The target was a HIRAN domain-containing protein from Curtobacterium, or possibly one domain of it: MHDQALWFEEETTGQLVNVANGKLRSLGLWTGQLRGTEYLALIIKHADLSPGAALSLVREPDNEADPYAVCVHADAGPVGYVNKRMARPLAKELDAGVSLRAVSLGGRRWMAADPDVVAWLLGRRT

The starting design was a 94-residue minibinder: SKINLPLNLKIVLISEEIYKELEEKVLKKAFEKRYKKLKELNEKYGGKLFEDDEDIEDVAEELAGDFDDEEAELVKKIKEKYKGEIIENFPFKN

Folding the sequences together gives this model.
Amino acid sequence: MHDQALWFEEETTGQLVNVANGKLRSLGLWTGQLRGTEYLALIIKHADLSPGAALSLVREPDNEADPYAVCVHADAGPVGYVNKRMARPLAKELDAGVSLRAVSLGGRRWMAADPDVVAWLLGRRT
Amino acid sequence: SKINLPLNLKIVLISEEIYKELEEKVLKKAFEKRYKKLKELNEKYGGKLFEDDEDIEDVAEELAGDFDDEEAELVKKIKEKYKGEIIENFPFKN
Repeated sequence: MHDQALWFEEETTGQLVNVANGKLRSLGLWTGQLRGTEYLALIIKHADLSPGAALSLVREPDNEADPYAVCVHADAGPVGYVNKRMARPLAKELDAGVSLRAVSLGGRRWMAADPDVVAWLLGRRT
Repeated sequence: SKINLPLNLKIVLISEEIYKELEEKVLKKAFEKRYKKLKELNEKYGGKLFEDDEDIEDVAEELAGDFDDEEAELVKKIKEKYKGEIIENFPFKN
């Protein structure tokens, strides 16, 4: 069970879709790998980052390195950051009050979207 | 792009064994290929296309997520090799 990961699959072709695929954003899906994890190794060790585990996207407007920083929190606390290029548009959505649900995909990967979209994806059957 | 995502996307659970093979045989190489090309392009334009190396990494990661034909074929072969280990209808508590 350790290091299992959720992946996307396109049903018509059966093709596995990399979580990093930028076209997922056009469907309202934010996805990525956790960044800046080197400083958070202890928290990560104790966090629930199993597939489907709940995460939070936490804005850090006072972050001196990047005012658009978006920190990812798990149950045990901060576990990483959204990459800089994605953080800018994502921060604008969060600051505008857009409701996003975030979950772990395993393998230190995450996704976020409208809560109904996340529920639909997690509830899909073949 | 080959991916048609709107209504036919689902989530599957892959084992550690499949993930490790995808990472080593496909994902790392796909990233390195795009990163190298972007570094070369940035140098051609005097180092001014991107803010820094992190910016290049972010773009390369995104582009590498869209597999080319060779990469997609290798992913298909890996998926077929481990066909019975991909879980398509697993429950989530949320």

The site had two main parts. The binder's strand paired with an exposed target strand running through Leu6, Trp7, Phe8 and Glu9, while its acidic second helix faced the target's basic Arg35, Lys84 and Arg85. All structures and effects described here were model-based predictions, and none was tested experimentally. Each step altered the current lead, meaning the best design up to that point, and was compared with it.

Step 1 put methionine in place of Phe92, in the binder's C-terminal loop. Following this replacement, predicted binding was essentially unaltered. The ring had rested against the target's Leu6, Gly52 and Leu122, whereas methionine reached only Leu122. A flexible hydrophobic side chain apparently sufficed, but phenylalanine was retained.

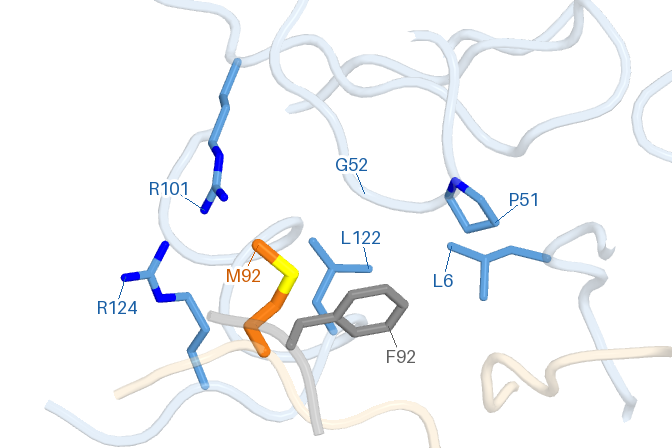
Methionine in place of Phe92 near the target's Leu6, Gly52 and Leu122, with the old side chain gray, the new one orange and target residues blue. Dashes in these pictures mark polar contacts in a single prediction; the description keeps to bonds found in a majority of the models.

Step 2 combined histidine in place of Glu61, in the second helix, with aspartate in place of Gly84, in the third. The pair greatly improved predicted affinity and gave a new lead. His61 gave up a salt bridge to the target's Arg35 and only grazed Ala20 and Gln33, while position 84 made no lasting target contact in either form. The binder's Glu57 took up pairing with Arg35, and its Glu62 gained a backbone hydrogen bond to the target's Gly22. Neither replacement could be credited alone.

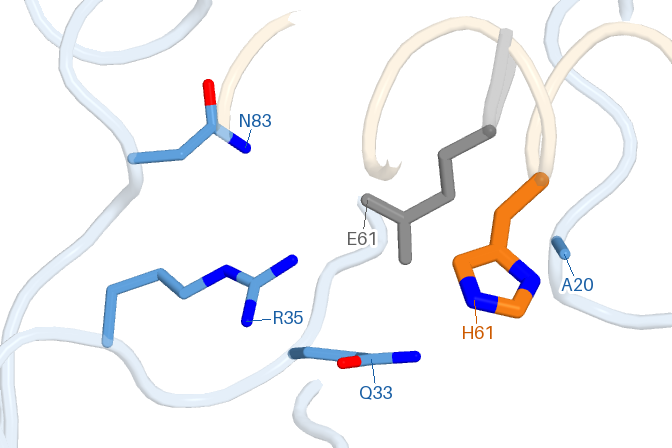
Histidine in place of Glu61, with the target's Ala20, Gln33, Arg35 and Asn83.

In step 3, alanine stood in place of Leu13 in the binder's strand. The model estimated that this boosted binding, and the variant became the current lead. Leucine had pressed against the target's Gln4, Ala5, Leu6 and Pro51; alanine scarcely met Ala5 and Leu6. The binder's Ile14 and Phe92 regained packing against Ala5 and Leu6, respectively, so removing bulk may have let neighboring groups settle.

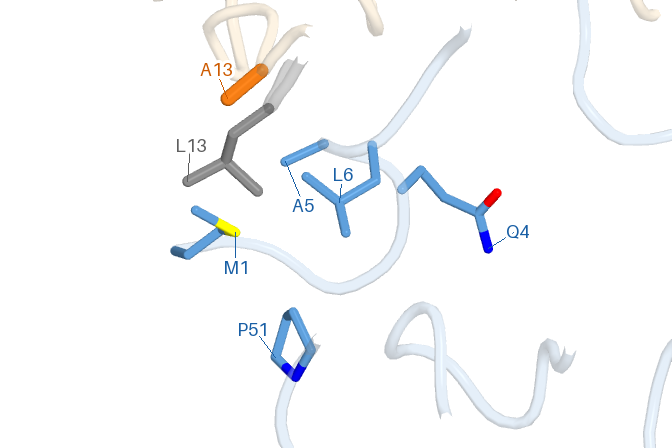
Alanine in place of Leu13, with the target's Gln4, Ala5, Leu6 and Pro51.

Step 4 tried glutamine in place of Asp58 in the second helix. On the computed evidence, this was a large loss for binding. Glutamine lay against the target's Asn83 and Arg85 but lacked aspartate's salt bridge to Arg35. This basic patch probably needed a negative charge, and Asp58 stayed.

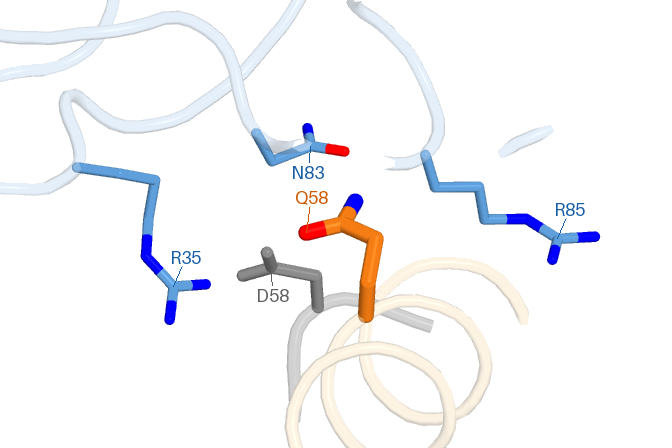
Glutamine in place of Asp58, with the target's Arg35, Asn83 and Arg85.

Carrying valine in place of the strand residue Lys10, the binder of step 5 formed a much weaker predicted interaction than the current lead. Valine kept the backbone hydrogen bond to the target's Glu9 and touched Glu11 and Arg124, but the salt bridge to Glu9 disappeared. A hydrophobic side chain may have been ill suited to such charged surroundings, and it was dropped.

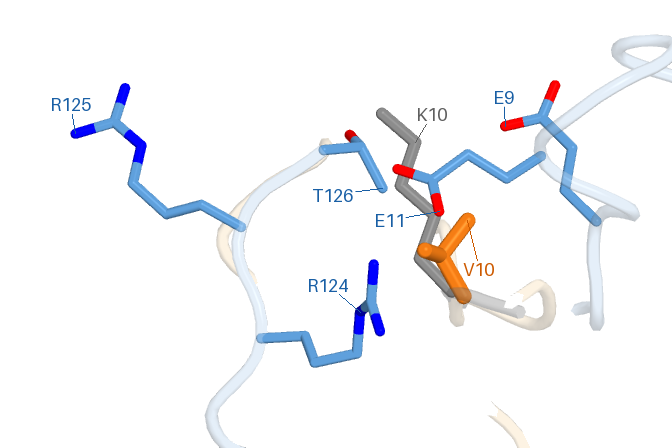
Valine in place of Lys10, with the target's Glu9, Glu11 and Arg124.

Step 6, with phenylalanine in place of Pro6 in the N-terminal loop, gave what was predicted to be a much worse binder. Proline had lain on the target's Val117 and Leu121; the aromatic ring met Leu27, Leu29 and Val117. Both suited a hydrophobic surface, so the loss may have reflected extra bulk or the removal of proline's backbone constraint. Proline was kept.

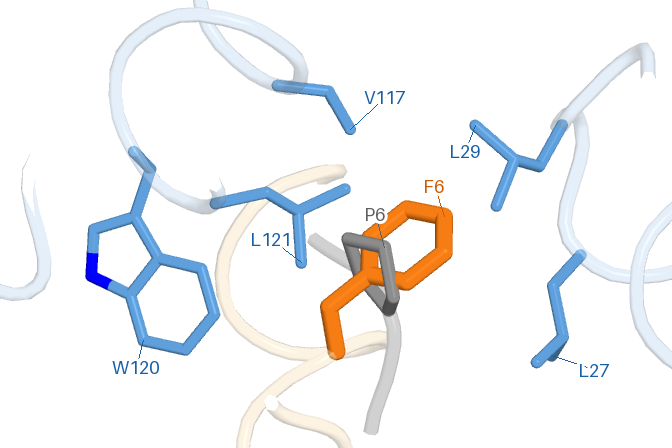
Phenylalanine in place of Pro6, with the target's Leu27, Leu29, Val117 and Leu121.

Step 7 paired valine in place of Lys10 with histidine in place of the loop residue Leu49. Following these replacements, predicted binding was sharply reduced. Valine again gave up the salt bridge to the target's Glu9, and neither residue at position 49 engaged the target consistently. Valine alone had already caused a large loss, so histidine's effect remained unclear. Neither was adopted.

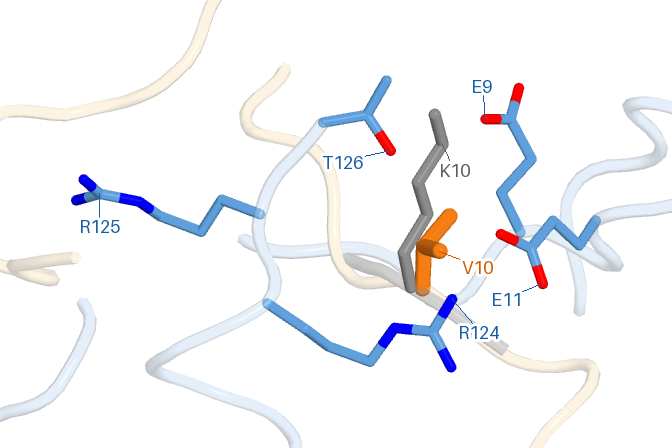
Valine in place of Lys10, shown with the target's Glu9, Glu11 and Arg124.

In step 8, alanine in place of Glu88, in the C-terminal loop, greatly weakened predicted affinity. Glutamate had sat near the like charge of the target's Glu9, while alanine merely brushed Arg124 and Arg125. Removing a repulsion might have been expected to help, and the local contacts did not explain the loss. Glu88 remained.

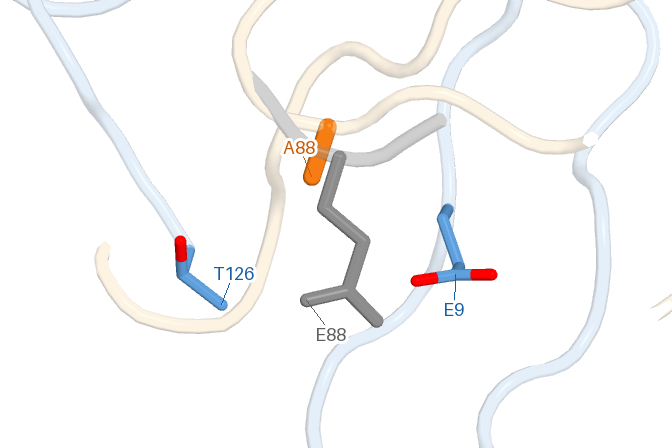
Alanine in place of Glu88, with the target's Glu9 and Thr126.

Step 9 introduced glutamine in place of Leu5 and tyrosine in place of Phe90, one in each terminal loop. The model estimated that the pair markedly diminished binding. Gln5 abandoned leucine's contacts with the target's Val117 and Trp120, and the ring at position 90 moved from the target's Met1 to Gln4 and Pro51. Lost hydrophobic packing was a plausible cause, though the replacements were not separated. Both were discarded.

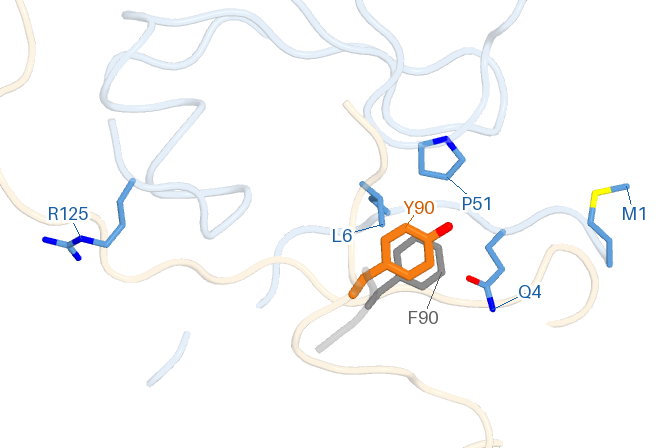
Tyrosine in place of Phe90, with the target's Met1, Gln4 and Pro51.

Step 10 placed arginine in place of Leu9, in the strand, and glutamine in place of Gly65, in the second helix. As computed, this was a large loss for binding, and the complex could not be modelled reliably. Leu9 had packed against the target's Phe8 and Glu10, and Gly65 had hydrogen-bonded through its backbone to Asn21. Either a charge at a hydrophobic contact or added bulk at a close approach could have been responsible. The lead was unchanged.

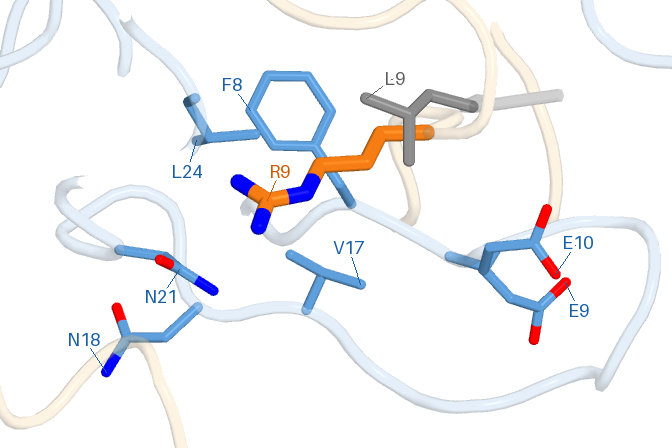
Arginine in place of Leu9, overlaid on the earlier design's pose, with the target's Phe8, Glu10, Asn21 and Leu24.

Carrying glutamate in place of Lys10, the binder of step 11 formed a predicted interaction that roughly matched that of the current lead. The backbone bond to the target's Glu9 survived, although the salt bridge gave way to like charges near Glu9 and Glu11. The bridge was therefore apparently dispensable, and valine's shortcoming more likely lay in its hydrophobic or branched character. Lysine was retained.

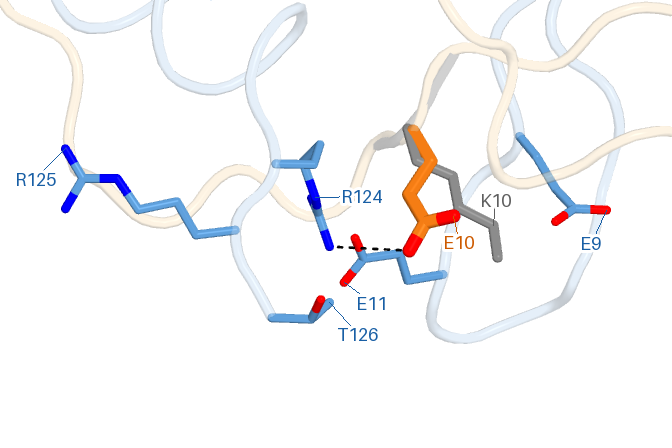
Glutamate in place of Lys10, with the target's Glu9, Glu11 and Arg124.

Step 12, with phenylalanine in place of Ile18 in the first helix and glutamate in place of His61, gave what was predicted to be a better binder. Phe18 reached the target's Leu16, which isoleucine had not steadily engaged. The restored Glu61 packed against the target's Ala20, which histidine had only skimmed, and hydrogen-bonded to Gln33. Either could have helped, and both passed into the new lead.

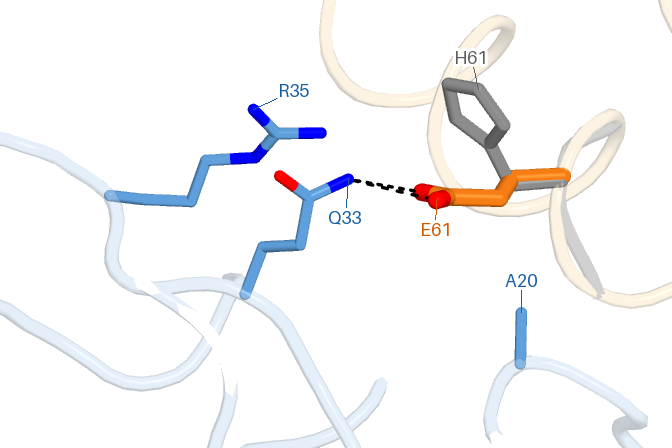
Glutamate in place of His61, with the target's Ala20, Gln33 and Arg35.

Step 13 tested glutamine in place of Glu88. Following this replacement, predicted binding was about the same. Glutamine removed the like-charge pairing and only lightly touched the target's Glu9 and Thr126. Taken with the alanine result, this suggested that a longer polar side chain mattered more than charge. Glutamate stayed.

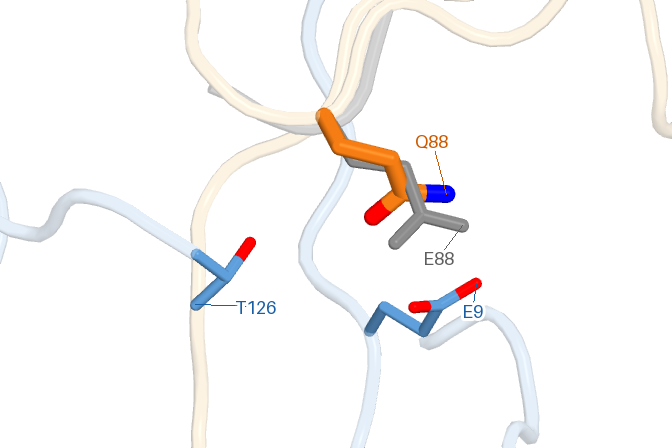
Glutamine in place of Glu88, with the target's Glu9 and Thr126.

In step 14, tyrosine in place of Lys79, in the third helix, greatly weakened predicted affinity and was not kept. Lysine had formed a salt bridge with the target's Glu9 and a hydrogen bond to the Gly14 backbone. Tyrosine hydrogen-bonded to Glu9 and packed on Leu16, but probably could not substitute for the charged amine. Backbone bonds from binder residues 14 to 16 to the target's His2 were also lost.

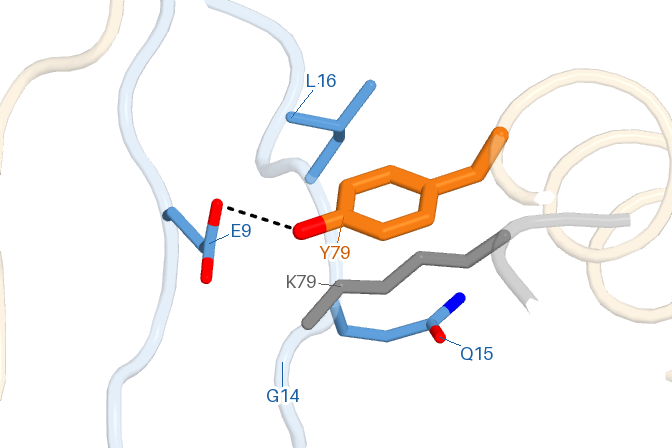
Tyrosine in place of Lys79, with the target's Glu9, Gly14 and Leu16.

Step 15 combined tyrosine in place of Leu22, in the first helix, with serine in place of Asp58. The model estimated that these strongly diminished binding. Tyr22 still lay on the target's Trp7. Ser58 bonded to the backbone of the target's Lys84 and touched Arg85, but lost the Arg35 salt bridge. This echoed the glutamine result, although tyrosine could have contributed. Neither was kept.

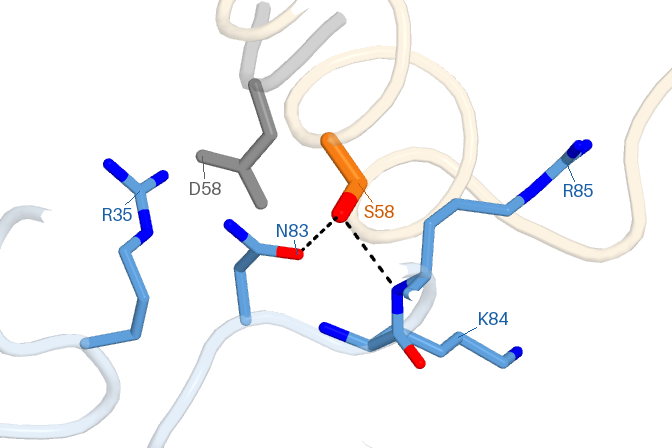
Serine in place of Asp58, with the target's Arg35, Lys84 and Arg85.

Step 16 tried tyrosine in place of Asp58. By the model's account, this was a large loss for binding. The ring spread across the target's Arg35, Asn83, Lys84 and Arg85 without forming a salt bridge. Broader contact apparently could not make up for the missing charge, and aspartate remained.

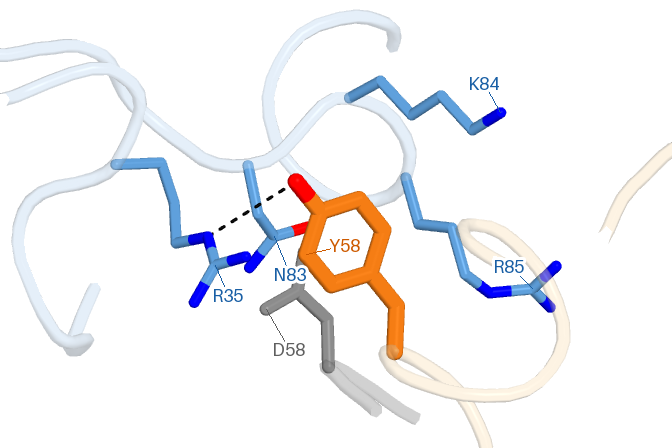
Tyrosine in place of Asp58, with the target's Arg35, Asn83, Lys84 and Arg85.

Carrying valine in place of Leu22 and methionine in place of the loop residue Phe67, the binder of step 17 formed a far weaker predicted interaction than the current lead. Both original residues had packed against the target's Trp7. Valine still did, but methionine left it and only grazed Leu16. Poorer coverage of the tryptophan may have been the cost, though neither replacement was tested alone. Both were set aside.

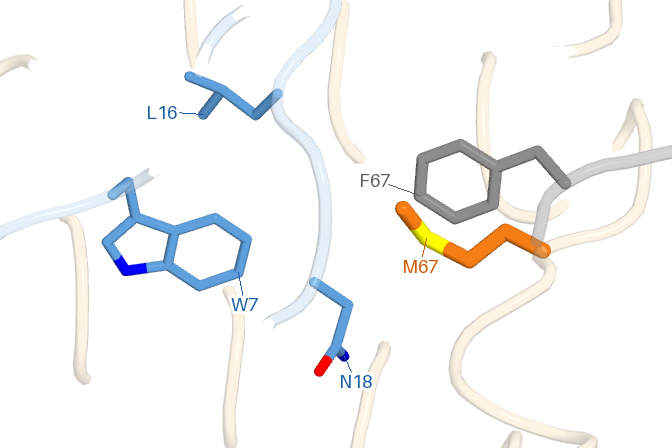
Methionine in place of Phe67, with the target's Trp7, Leu16 and Asn18.

Step 18, with methionine in place of Lys10 and leucine in place of the loop residue Glu51, gave what was predicted to be a much worse binder. Met10 kept the backbone bond to the target's Glu9 but lost the salt bridge, and Leu51 lost glutamate's pairing with the target's Lys84. Either exchange of a charged side chain for a hydrophobic one could have been to blame, and neither was adopted.

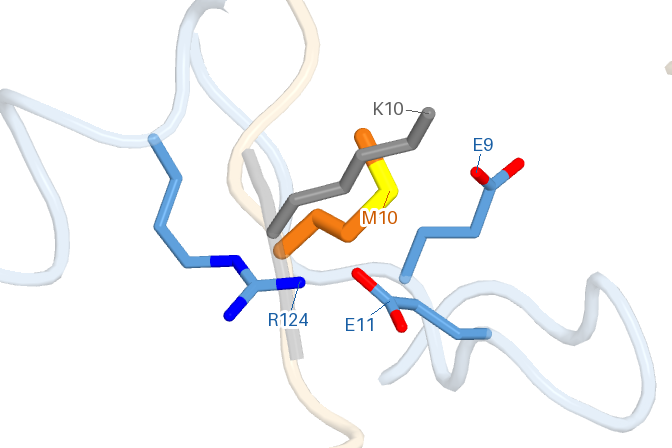
Methionine in place of Lys10, with the target's Glu9, Glu11 and Arg124.

Step 19 put tyrosine in place of Ile14, just beyond the strand, and serine in place of Lys79. Following these replacements, predicted binding was greatly reduced. Tyr14 kept the backbone bond to the target's Ala5 and lay on Trp7 and Leu16, but lost the bond to His2. Ser79 no longer reached the target's Glu9 or Gly14. This fitted a need for lysine without isolating it, and the lead stood.

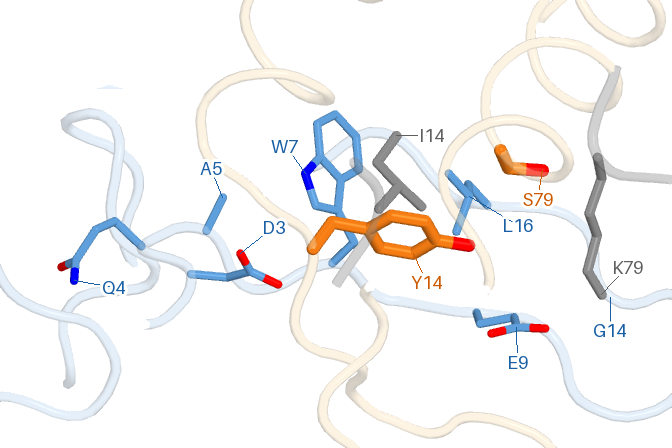
Tyrosine in place of Ile14 and serine in place of Lys79, with the target's Ala5, Trp7, Glu9, Gly14 and Leu16.

The best design came from step 12. It differed from the start by Ala13, Phe18 and Asp84, and was predicted to bind far better, with a confidently modelled interface.

Its sequence was: SKINLPLNLKIVAISEEFYKELEEKVLKKAFEKRYKKLKELNEKYGGKLFEDDEDIEDVAEELAGDFDDEEAELVKKIKEKYKDEIIENFPFKN

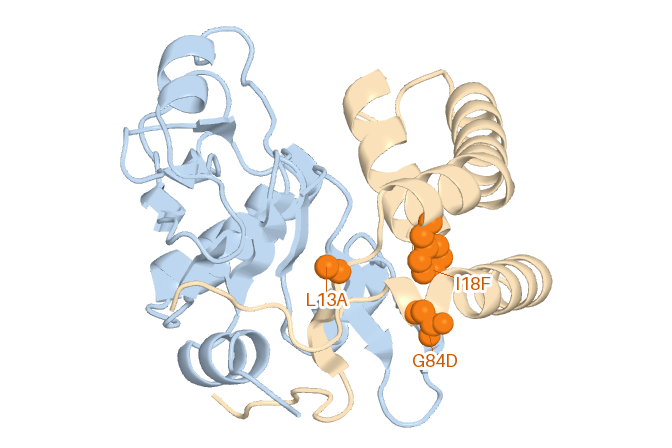
The final complex, with the target pale blue, the binder pale orange and the side chains that differ from the start as orange spheres.

For this target, the predictions favored a binder strand paired by its backbone with the target's Ala5 to Glu11, with hydrophobic Leu9 and Ile11 against Phe8 and a small residue at position 13. Hydrophobic side chains at binder positions 14, 22 and 67 covered the target's Trp7, and Phe18 met its Leu16. The clearest charge preferences were for Asp58 opposite the target's Arg35 and Lys79 opposite its Glu9, with Glu51 and Asp55 pairing with its Lys84 and Arg85. Binder positions 10 and 88 favored long polar side chains without requiring a particular charge, and position 92 accepted phenylalanine or methionine. The predictions argued against neutralizing Asp58, putting aromatic rings in place of Pro6 or Lys79, and using valine at position 10 or alanine at position 88, even where the replacement offered new contacts or removed an apparent repulsion.